# Design review: a nanobody against a PEGA domain-containing protein

The starting design was a nanobody (VHH) modelled against a PEGA domain-containing protein from Bacteroidota. The target sequence may represent a single domain of that protein.

Target: MKQNFTTRVRYDGKTLPATIIPQHRKDGMYYEVNIPGYERFYMRWSAMDRFEVMPQAGLSLPDSLVLAVSDSIEEKTNK

Starting design: QWQLVESGGGLVQAGGSLRLSCTASGFTVSRVDMGWYRQTAGNEREWVAFIVADNPPNYADSVKGRFTISRDNAKNTVYLQMNSLKPEDTAVYYCAAWFYDDDDTGLPEFAYWGQGTPVTVSS

In silico complex, binder last:
């Protein structure tokens, strides 16, 4: 697996570049998400067969941004 | 093989202007997304501006109206025109490229960074 990969995410009428960093942890695979202008956040594949945003103090993300990133990671990881 | 080389940094008085250049080799700047970040000692890199495809440029709130990102495809170069500089703009400025999986170009899928060019704005 690549150390990172990139995708474009459409949100609020804009196209944003994103850098995704896969991370192997003791409890599974996590994906660090870096988008210019937004706080770094993490996603993981859940037992519900979907990506979920990991809880993080003070983190507030638009739902449509999270969905766009999730769709992109699903496609890149063949989920 | 792929390089981004930043230049144009230096010492400038507050209220002054600088134009940073980022010249690419090994790929064509019009084929990828381009941006600028900056970093002060002991802190993470802070996003400044980006250009994605044919979309209007995007800027961090702290630089809107003062900085302009642009491309010169003939020179394979991206610029950051910095006007009305403030001491808080002092940082090392980095050029960034986001490569995407594109069957037509064979470009790798990852983000790439230059080595940086320092800018100091004196009060």
């Amino acid at each position: 697996m690549k150390q990172n990969f990139t995708t474009r995410v459409r949100y609020d009428g804009k196209t944003l570049p994103a850098t995704i960093i896969p991370q192997h942890r003791k409890d599974g695979m996590y994906y660090e998400v870096n988008i210019p202008g937004y706080e770094r956040f993490y996603m993981r594949w859940s037992a519900m067969d979907r990506f979920e945003v990991m809880p993080q103090a003070g983190l507030s993300l638009p739902d449509s941004l999270v969905l766009a990133v999730s769709d992109s990671i699903e496609e890149k990881t063949n989920k | 093989q792929w390089q981004l080389v930043e230049s144009g940094g230096g010492l400038v008085q507050a209220g002054g202007s600088l134009r940073l250049s980022c010249t690419a080799s090994g790929f064509t700047v019009s084929r990828v997304d381009m941006g600028w970040y900056r970093q002060t000692a002991g802190n993470e890199r802070e996003w400044v501006a980006f250009i994605v495809a044919d979309n209007p440029p995007n800027y961090a709130d702290s630089v809107k109206g003062r900085f302009t990102i642009s491309r010169d495809n003939a020179k394979n170069t991206v610029y950051l025109q910095m006007n009305s500089l403030k001491p808080e703009d002092t940082a090392v400025y980095y050029c960034a490229a986001w490569f995407y999986d594109d069957d037509d170009t064979g470009l790798p899928e990852f983000a790439y960074w230059g080595q940086g060019t320092p800018v100091t704005v004196s009060s």

All structures and outcomes here were computed, and none was confirmed by experiment. Residues are numbered sequentially along each chain, without an antibody numbering scheme.

The binder's CDR3 lay along the target strand running from F5 to R8. Within that loop, W98 rested on target T6, P17 and P36 and hydrogen-bonded to target T19, while F99, Y100 and E109 also engaged the strand. In CDR2, F50 and V52 together covered target T15 to P17 and P36. Binder D33, in CDR1, paired with target R8. From the framework, E44 formed a salt bridge with target R40, and W47 lay against target P36 and G37.

Each round made one swap in the working design, meaning the best variant up to that point.

## CDR3 along the target strand

Round 1 made the swap E109Q in CDR3, where the glutamate formed salt bridges with target K2 and K76 and leaned on F5. The variant was predicted to bind more weakly and could not be placed reliably on the target. Glutamine has nearly the shape of glutamate but is neutral, so the lost charge was the likely cause.

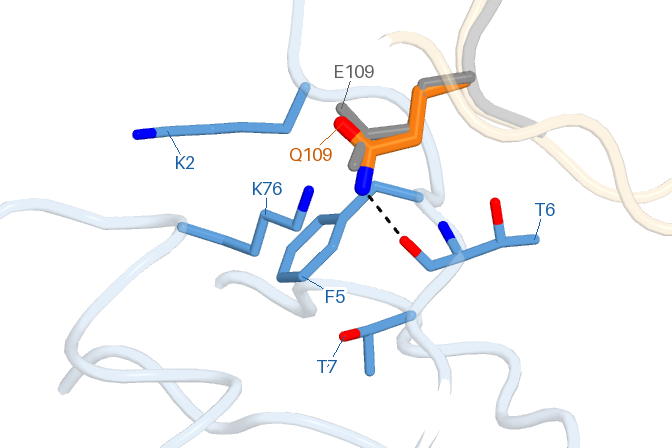
E109Q is shown with the old side chain in gray, the new one in orange and target K2, F5, T6, T7 and K76 in blue. Throughout, dashed lines are the polar contacts of just the one model drawn; the description keeps to bonds found in a majority of the models.

Round 2 tried F99V at a CDR3 position that held target T6 through a backbone hydrogen bond. Predicted affinity increased, and V99 was carried forward. The backbone bond remained, binder E109 gained hydrogen bonds to target T6, and binder F110 settled against target N4, although binder W98 lost its bond to target T19. Valine favors an extended backbone and may have helped align the loop with the strand.

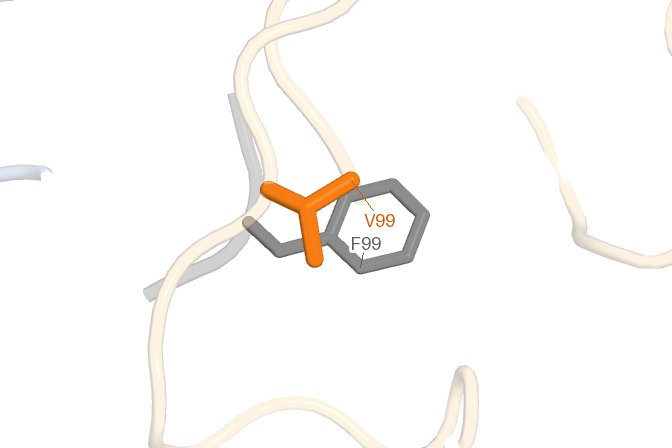
F99V is shown with no target residue close enough to be drawn.

In round 3, A111L enlarged a CDR3 residue that only grazed target T6 and T19. This variant was predicted to bind more tightly and became the working design. The leucine made equally little contact, but the hydrogen bond from binder W98 to target T19 returned, suggesting an indirect benefit through the positioning of the loop.

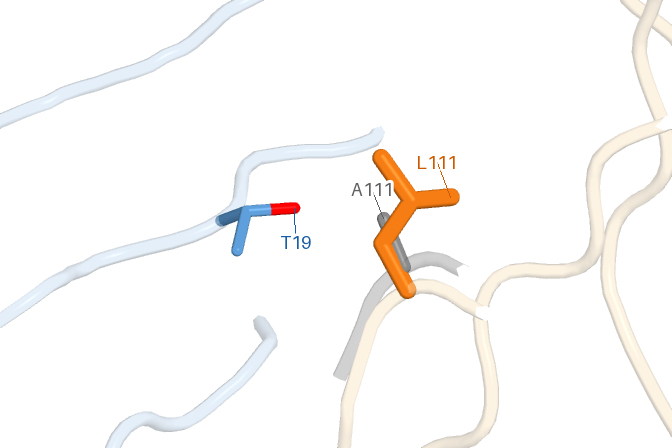
A111L is shown beside target T19.

## Polar residues in CDR2 and CDR3

Round 4 introduced N55M in CDR2, replacing an asparagine that hydrogen-bonded to target T15. Predicted affinity was about the same, and N55 stayed. Methionine only brushed target G13 and T15, and binder F50 lost contact with target L16. The hydrogen bond apparently contributed little, as can happen when water competes for the same groups.

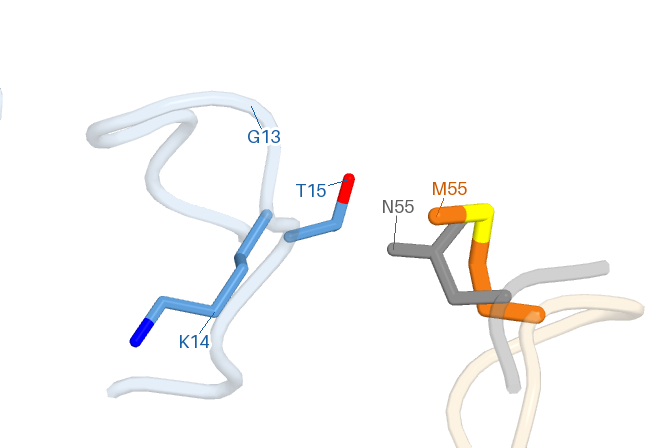
N55M is shown with target G13, K14 and T15.

The swap in round 5, D101S, removed a CDR3 charge that lay at the edge of contact with target K76. Predicted binding was essentially unchanged, so the working design kept D101. Serine was just as marginal a neighbor of that lysine, which suggested that little depended on this side chain.

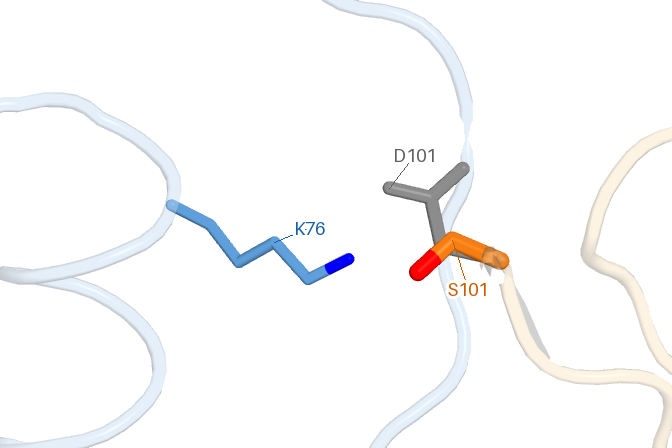
D101S is shown near target K76.

## The aromatic contacts and the lysine patch

Round 6 tested Y100L in CDR3, where the tyrosine lay across target T6, T7 and R8. The variant was predicted to bind worse and was set aside. Leucine touched the same residues, and binder V52 gained contact with target R8. The contacts did not explain the loss, though a branched side chain may fit this surface less well than a flat ring with a polar tip.

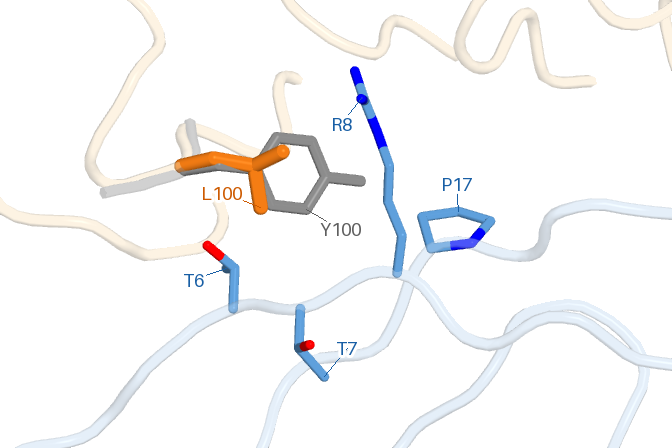
Y100L is shown with target T6, T7, R8 and P17.

In round 7, W98M replaced the CDR3 tryptophan that sat against target P17 and P36 and hydrogen-bonded to T19. Predicted affinity decreased sharply, and no dependable bound arrangement emerged. Proline rings stack well on aromatic faces, and a flexible methionine probably could replace neither that surface nor the indole's hydrogen bond donor.

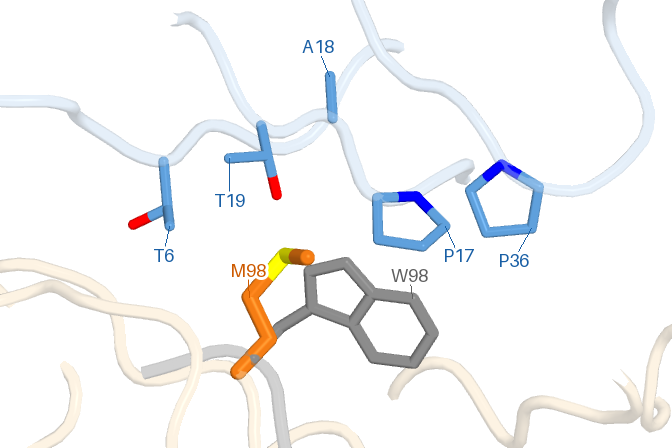
W98M is shown among target T6, P17, A18, T19 and P36.

Round 8 shortened a CDR3 acid with E109D. In the working design, the glutamate touched target F5, hydrogen-bonded to the T6 backbone and paired with K76. Predicted affinity held about level, and E109 was retained. Aspartate formed salt bridges with target K2 and K76 and a backbone-to-backbone bond with T6. Elsewhere, binder W98 gained contact with target T6, and binder F50 lost target L16. Charge seemed to matter more here than length.

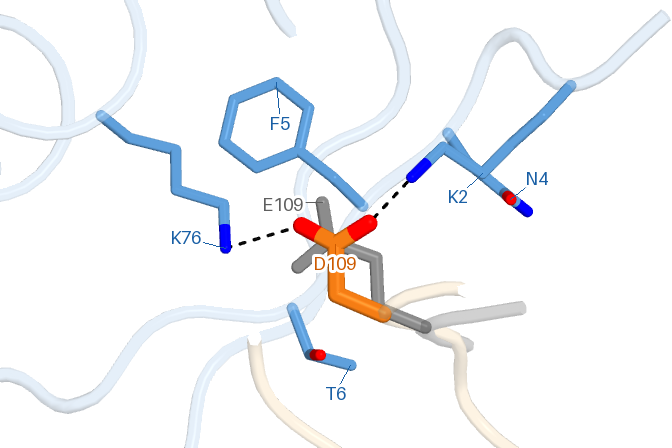
E109D is shown with target K2, N4, F5, T6 and K76.

With F50Y, round 9 added a hydroxyl to the CDR2 ring covering target L16, P17 and P36. The variant was predicted to bind about as well and was not adopted. Tyrosine kept the proline contacts but not target L16. Binder D103 gained a salt bridge with target R8, while binder E109 lost its bond to the target T6 backbone, so gains and losses may have cancelled.

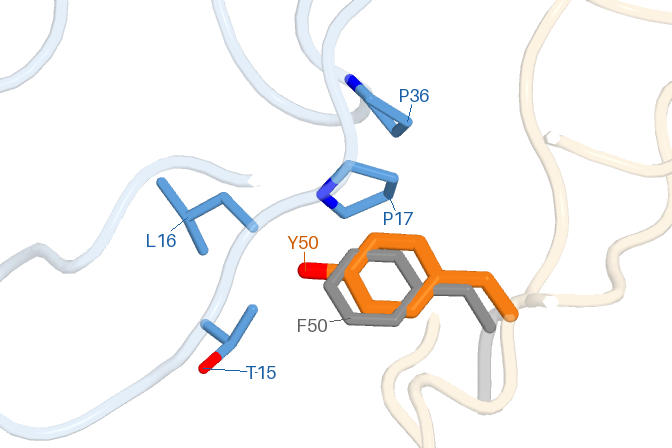
F50Y is shown against target T15, L16, P17 and P36.

Round 10 tried E109Y, putting an aromatic ring in place of the acid that engaged target F5, T6 and K76. Predicted affinity decreased. The tyrosine merely skirted target N4, F5 and T6, and its bulk apparently offered nothing to offset the missing salt bridge and hydrogen bond.

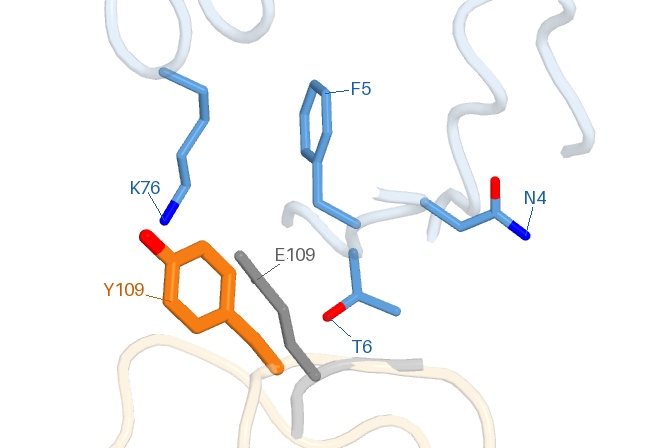
E109Y is shown beside target N4, F5, T6 and K76.

In round 11, Y100S removed the ring that spanned target T6 to R8. The result was predicted to bind more weakly. Serine made only glancing contact with target T6 and K76, although binder V52 picked up target R8. A hydroxyl on so short a side chain probably could not make up for the lost packing.

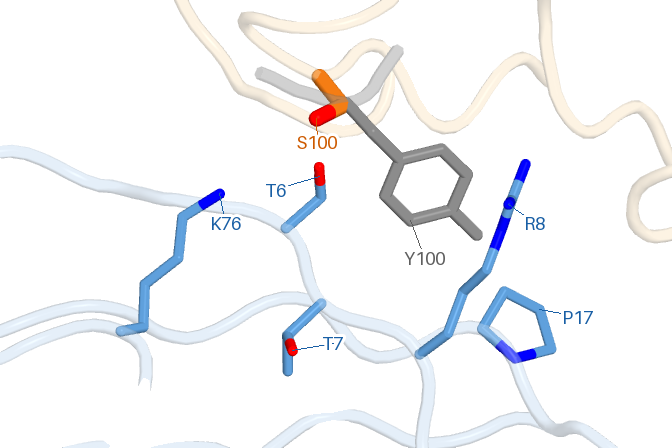
Y100S is shown with target T6, T7, R8, P17 and K76.

## CDR2 beside target T15

Round 12 made the swap V52W, where the small CDR2 valine nestled against target T15 and P17. This variant was predicted to bind far worse. Tryptophan reached target R8 and T15 and hydrogen-bonded to the T15 backbone, and binder D103 gained a salt bridge with target R8. However, position 52 no longer rested on target P17, and binder F50 lost target L16. The large ring may have disturbed the close hydrophobic fit of CDR2, at a cost the new contacts could not repay.

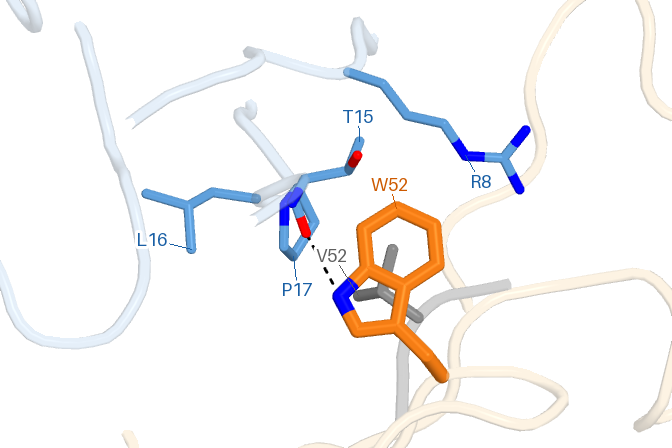
V52W is shown among target R8, T15, L16 and P17.

## The flanks of CDR3

In round 13, Y100F took only the hydroxyl from the tyrosine lying on target T6, T7 and R8. Predicted affinity decreased. Phenylalanine covered the same residues, so the contacts gave no clear reason. Taken with leucine and serine, the result suggested that the position needed both the ring and its hydroxyl.

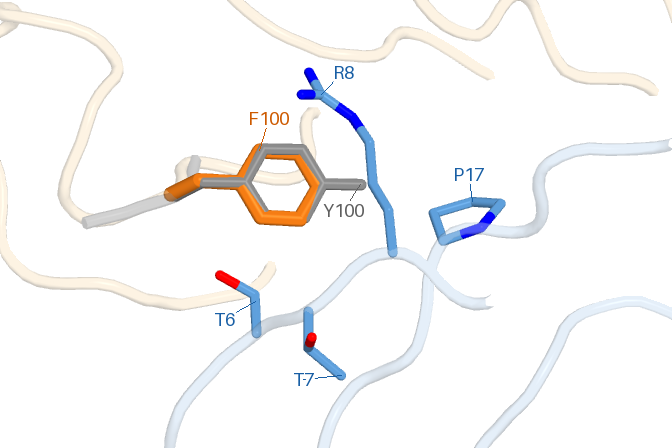
Y100F is shown against target T6, T7, R8 and P17.

Round 14 tested E109L, a hydrophobic replacement for the glutamate that met target F5, bonded to T6 and paired with K76. The variant was predicted to bind worse. Leucine scarcely reached target N4 and F5. Every neutral residue tried here had lost ground while aspartate had not, which pointed to a need for negative charge.

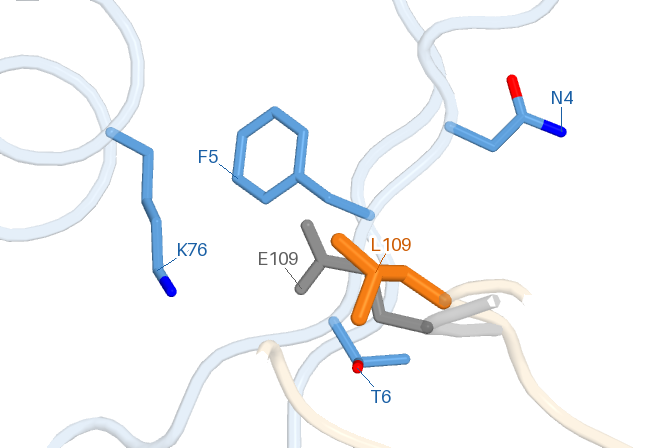
E109L is shown with target N4, F5, T6 and K76.

Round 15 brought W98K to the site where the indole met target P17, P36 and T19. The design was predicted to bind much more weakly, and its position on the target was uncertain. Lysine lacks a flat face, and burying its charge against prolines would probably be costly.

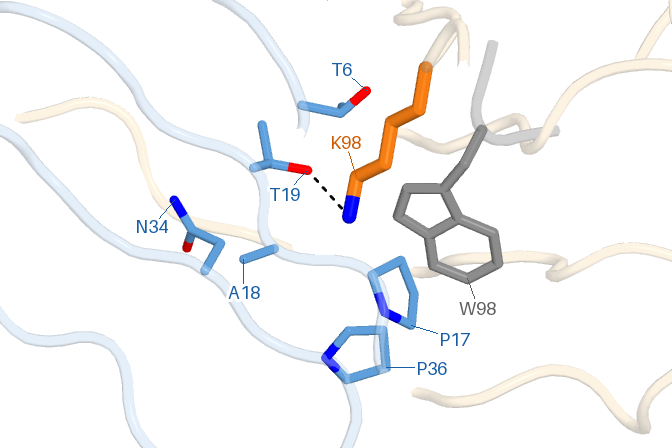
W98K is shown among target T6, P17, A18, T19, N34 and P36.

In round 16, W98N exchanged the same tryptophan, with its proline packing and its bond to target T19, for a small amide. Predicted affinity decreased steeply, again without a trustworthy model of the complex. Asparagine can donate a hydrogen bond, but it likely lacked the reach and surface to fill this site.

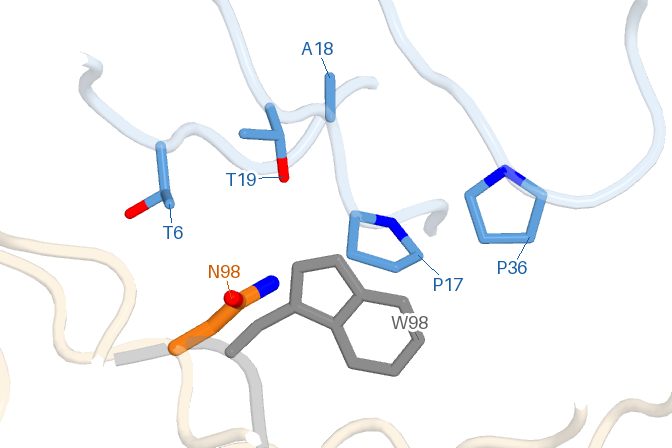
W98N is shown with target T6, P17, A18, T19 and P36.

Round 17 used F110G to remove a CDR3 ring that rested on target N4. The variant was predicted to bind better, and G110 joined V99 and L111 in the working design. Glycine gave up the packing and formed a backbone hydrogen bond to target T6. Its conformational freedom may have let the main chain approach the strand more closely.

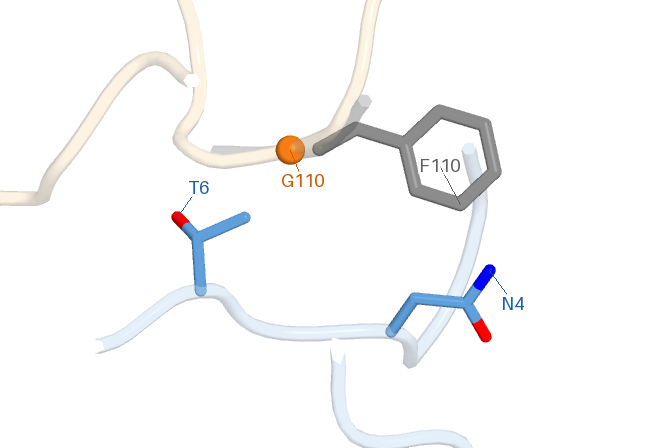
F110G is shown beside target N4 and T6.

On that background, round 18 tried W98F, a smaller aromatic in place of the indole that contacted target P17 and P36 and bonded to T19. It was predicted to bind more weakly, though the drop was milder than for the other swaps at this position. Phenylalanine kept target P17 but lost P36 and the hydrogen bond. An aromatic face therefore seemed to supply only part of what tryptophan provided.

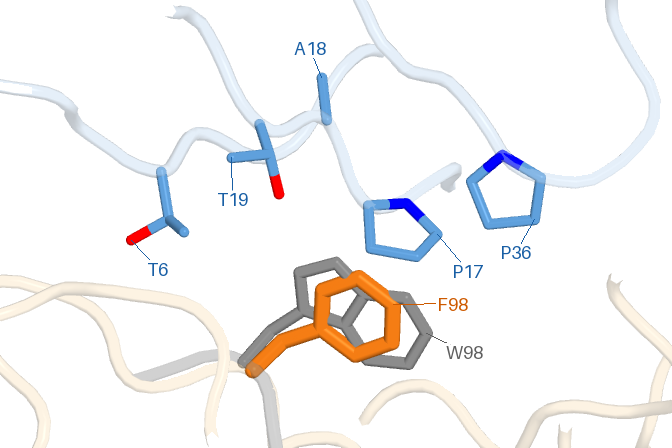
W98F is shown among target T6, P17, A18, T19 and P36.

Round 19 repeated Y100S with binder G110 now present and the tyrosine still covering target T6, T7 and R8. Predicted affinity decreased again, and Y100 stayed. Serine hardly touched target T6 and K76. Binder V52 and W98 gained contact with target R8 and T6 respectively, but the hydrogen bonds from binder N55 to the target T15 backbone and from binder G110 to target T6 disappeared. The tyrosine may thus have helped to seat other parts of the interface as well.

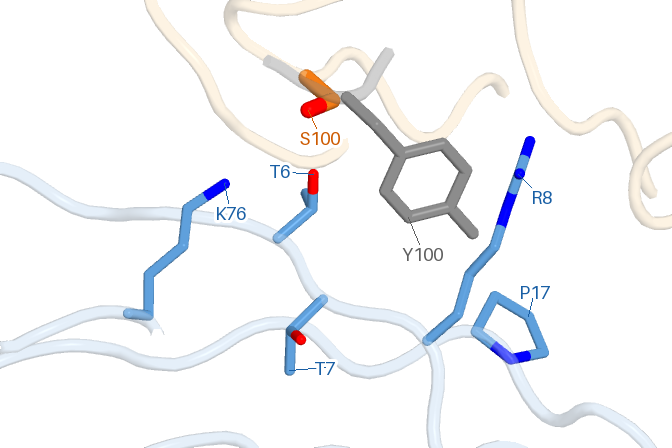
Y100S is shown near target T6, T7, R8, P17 and K76.

## The whole interface

The highest-ranked design carried F99V, A111L and F110G, and it was predicted to bind far more tightly than the starting design. Its interface was modelled with confidence.

Final design: QWQLVESGGGLVQAGGSLRLSCTASGFTVSRVDMGWYRQTAGNEREWVAFIVADNPPNYADSVKGRFTISRDNAKNTVYLQMNSLKPEDTAVYYCAAWVYDDDDTGLPEGLYWGQGTPVTVSS

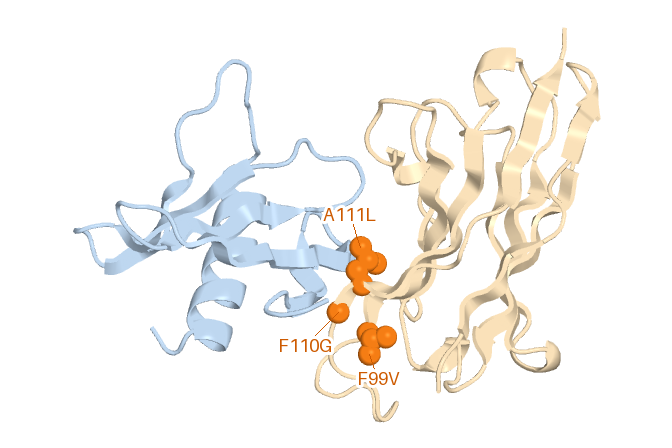
The whole final complex is shown with the target in pale blue, the binder in pale orange and the side chains that differ from the start as orange spheres.

Against this target, the predictions favored a CDR3 anchored by W98, Y100 and an acid at 109. Binder position 98 needed tryptophan to cover target P17 and P36 and bond to T19. Position 100 did best with tyrosine across target T6 to R8, and even phenylalanine fell short. Position 109 accepted glutamate or aspartate opposite target K76. Around these anchors, the predictions preferred valine at 99 and glycine at 110, each with a backbone hydrogen bond to target T6, and leucine at 111.

In CDR2, the predictions supported phenylalanine or tyrosine at 50 and a compact valine at 52, while binder positions 55 and 101 each tolerated the one swap tried. Binder D33, E44 and W47 kept their contacts in the final design but were never varied, so their importance remained untested. The changes to avoid, by these predictions, were replacing W98 (above all with a non-aromatic residue), trimming Y100, neutralizing position 109 and putting a residue as bulky as tryptophan at 52.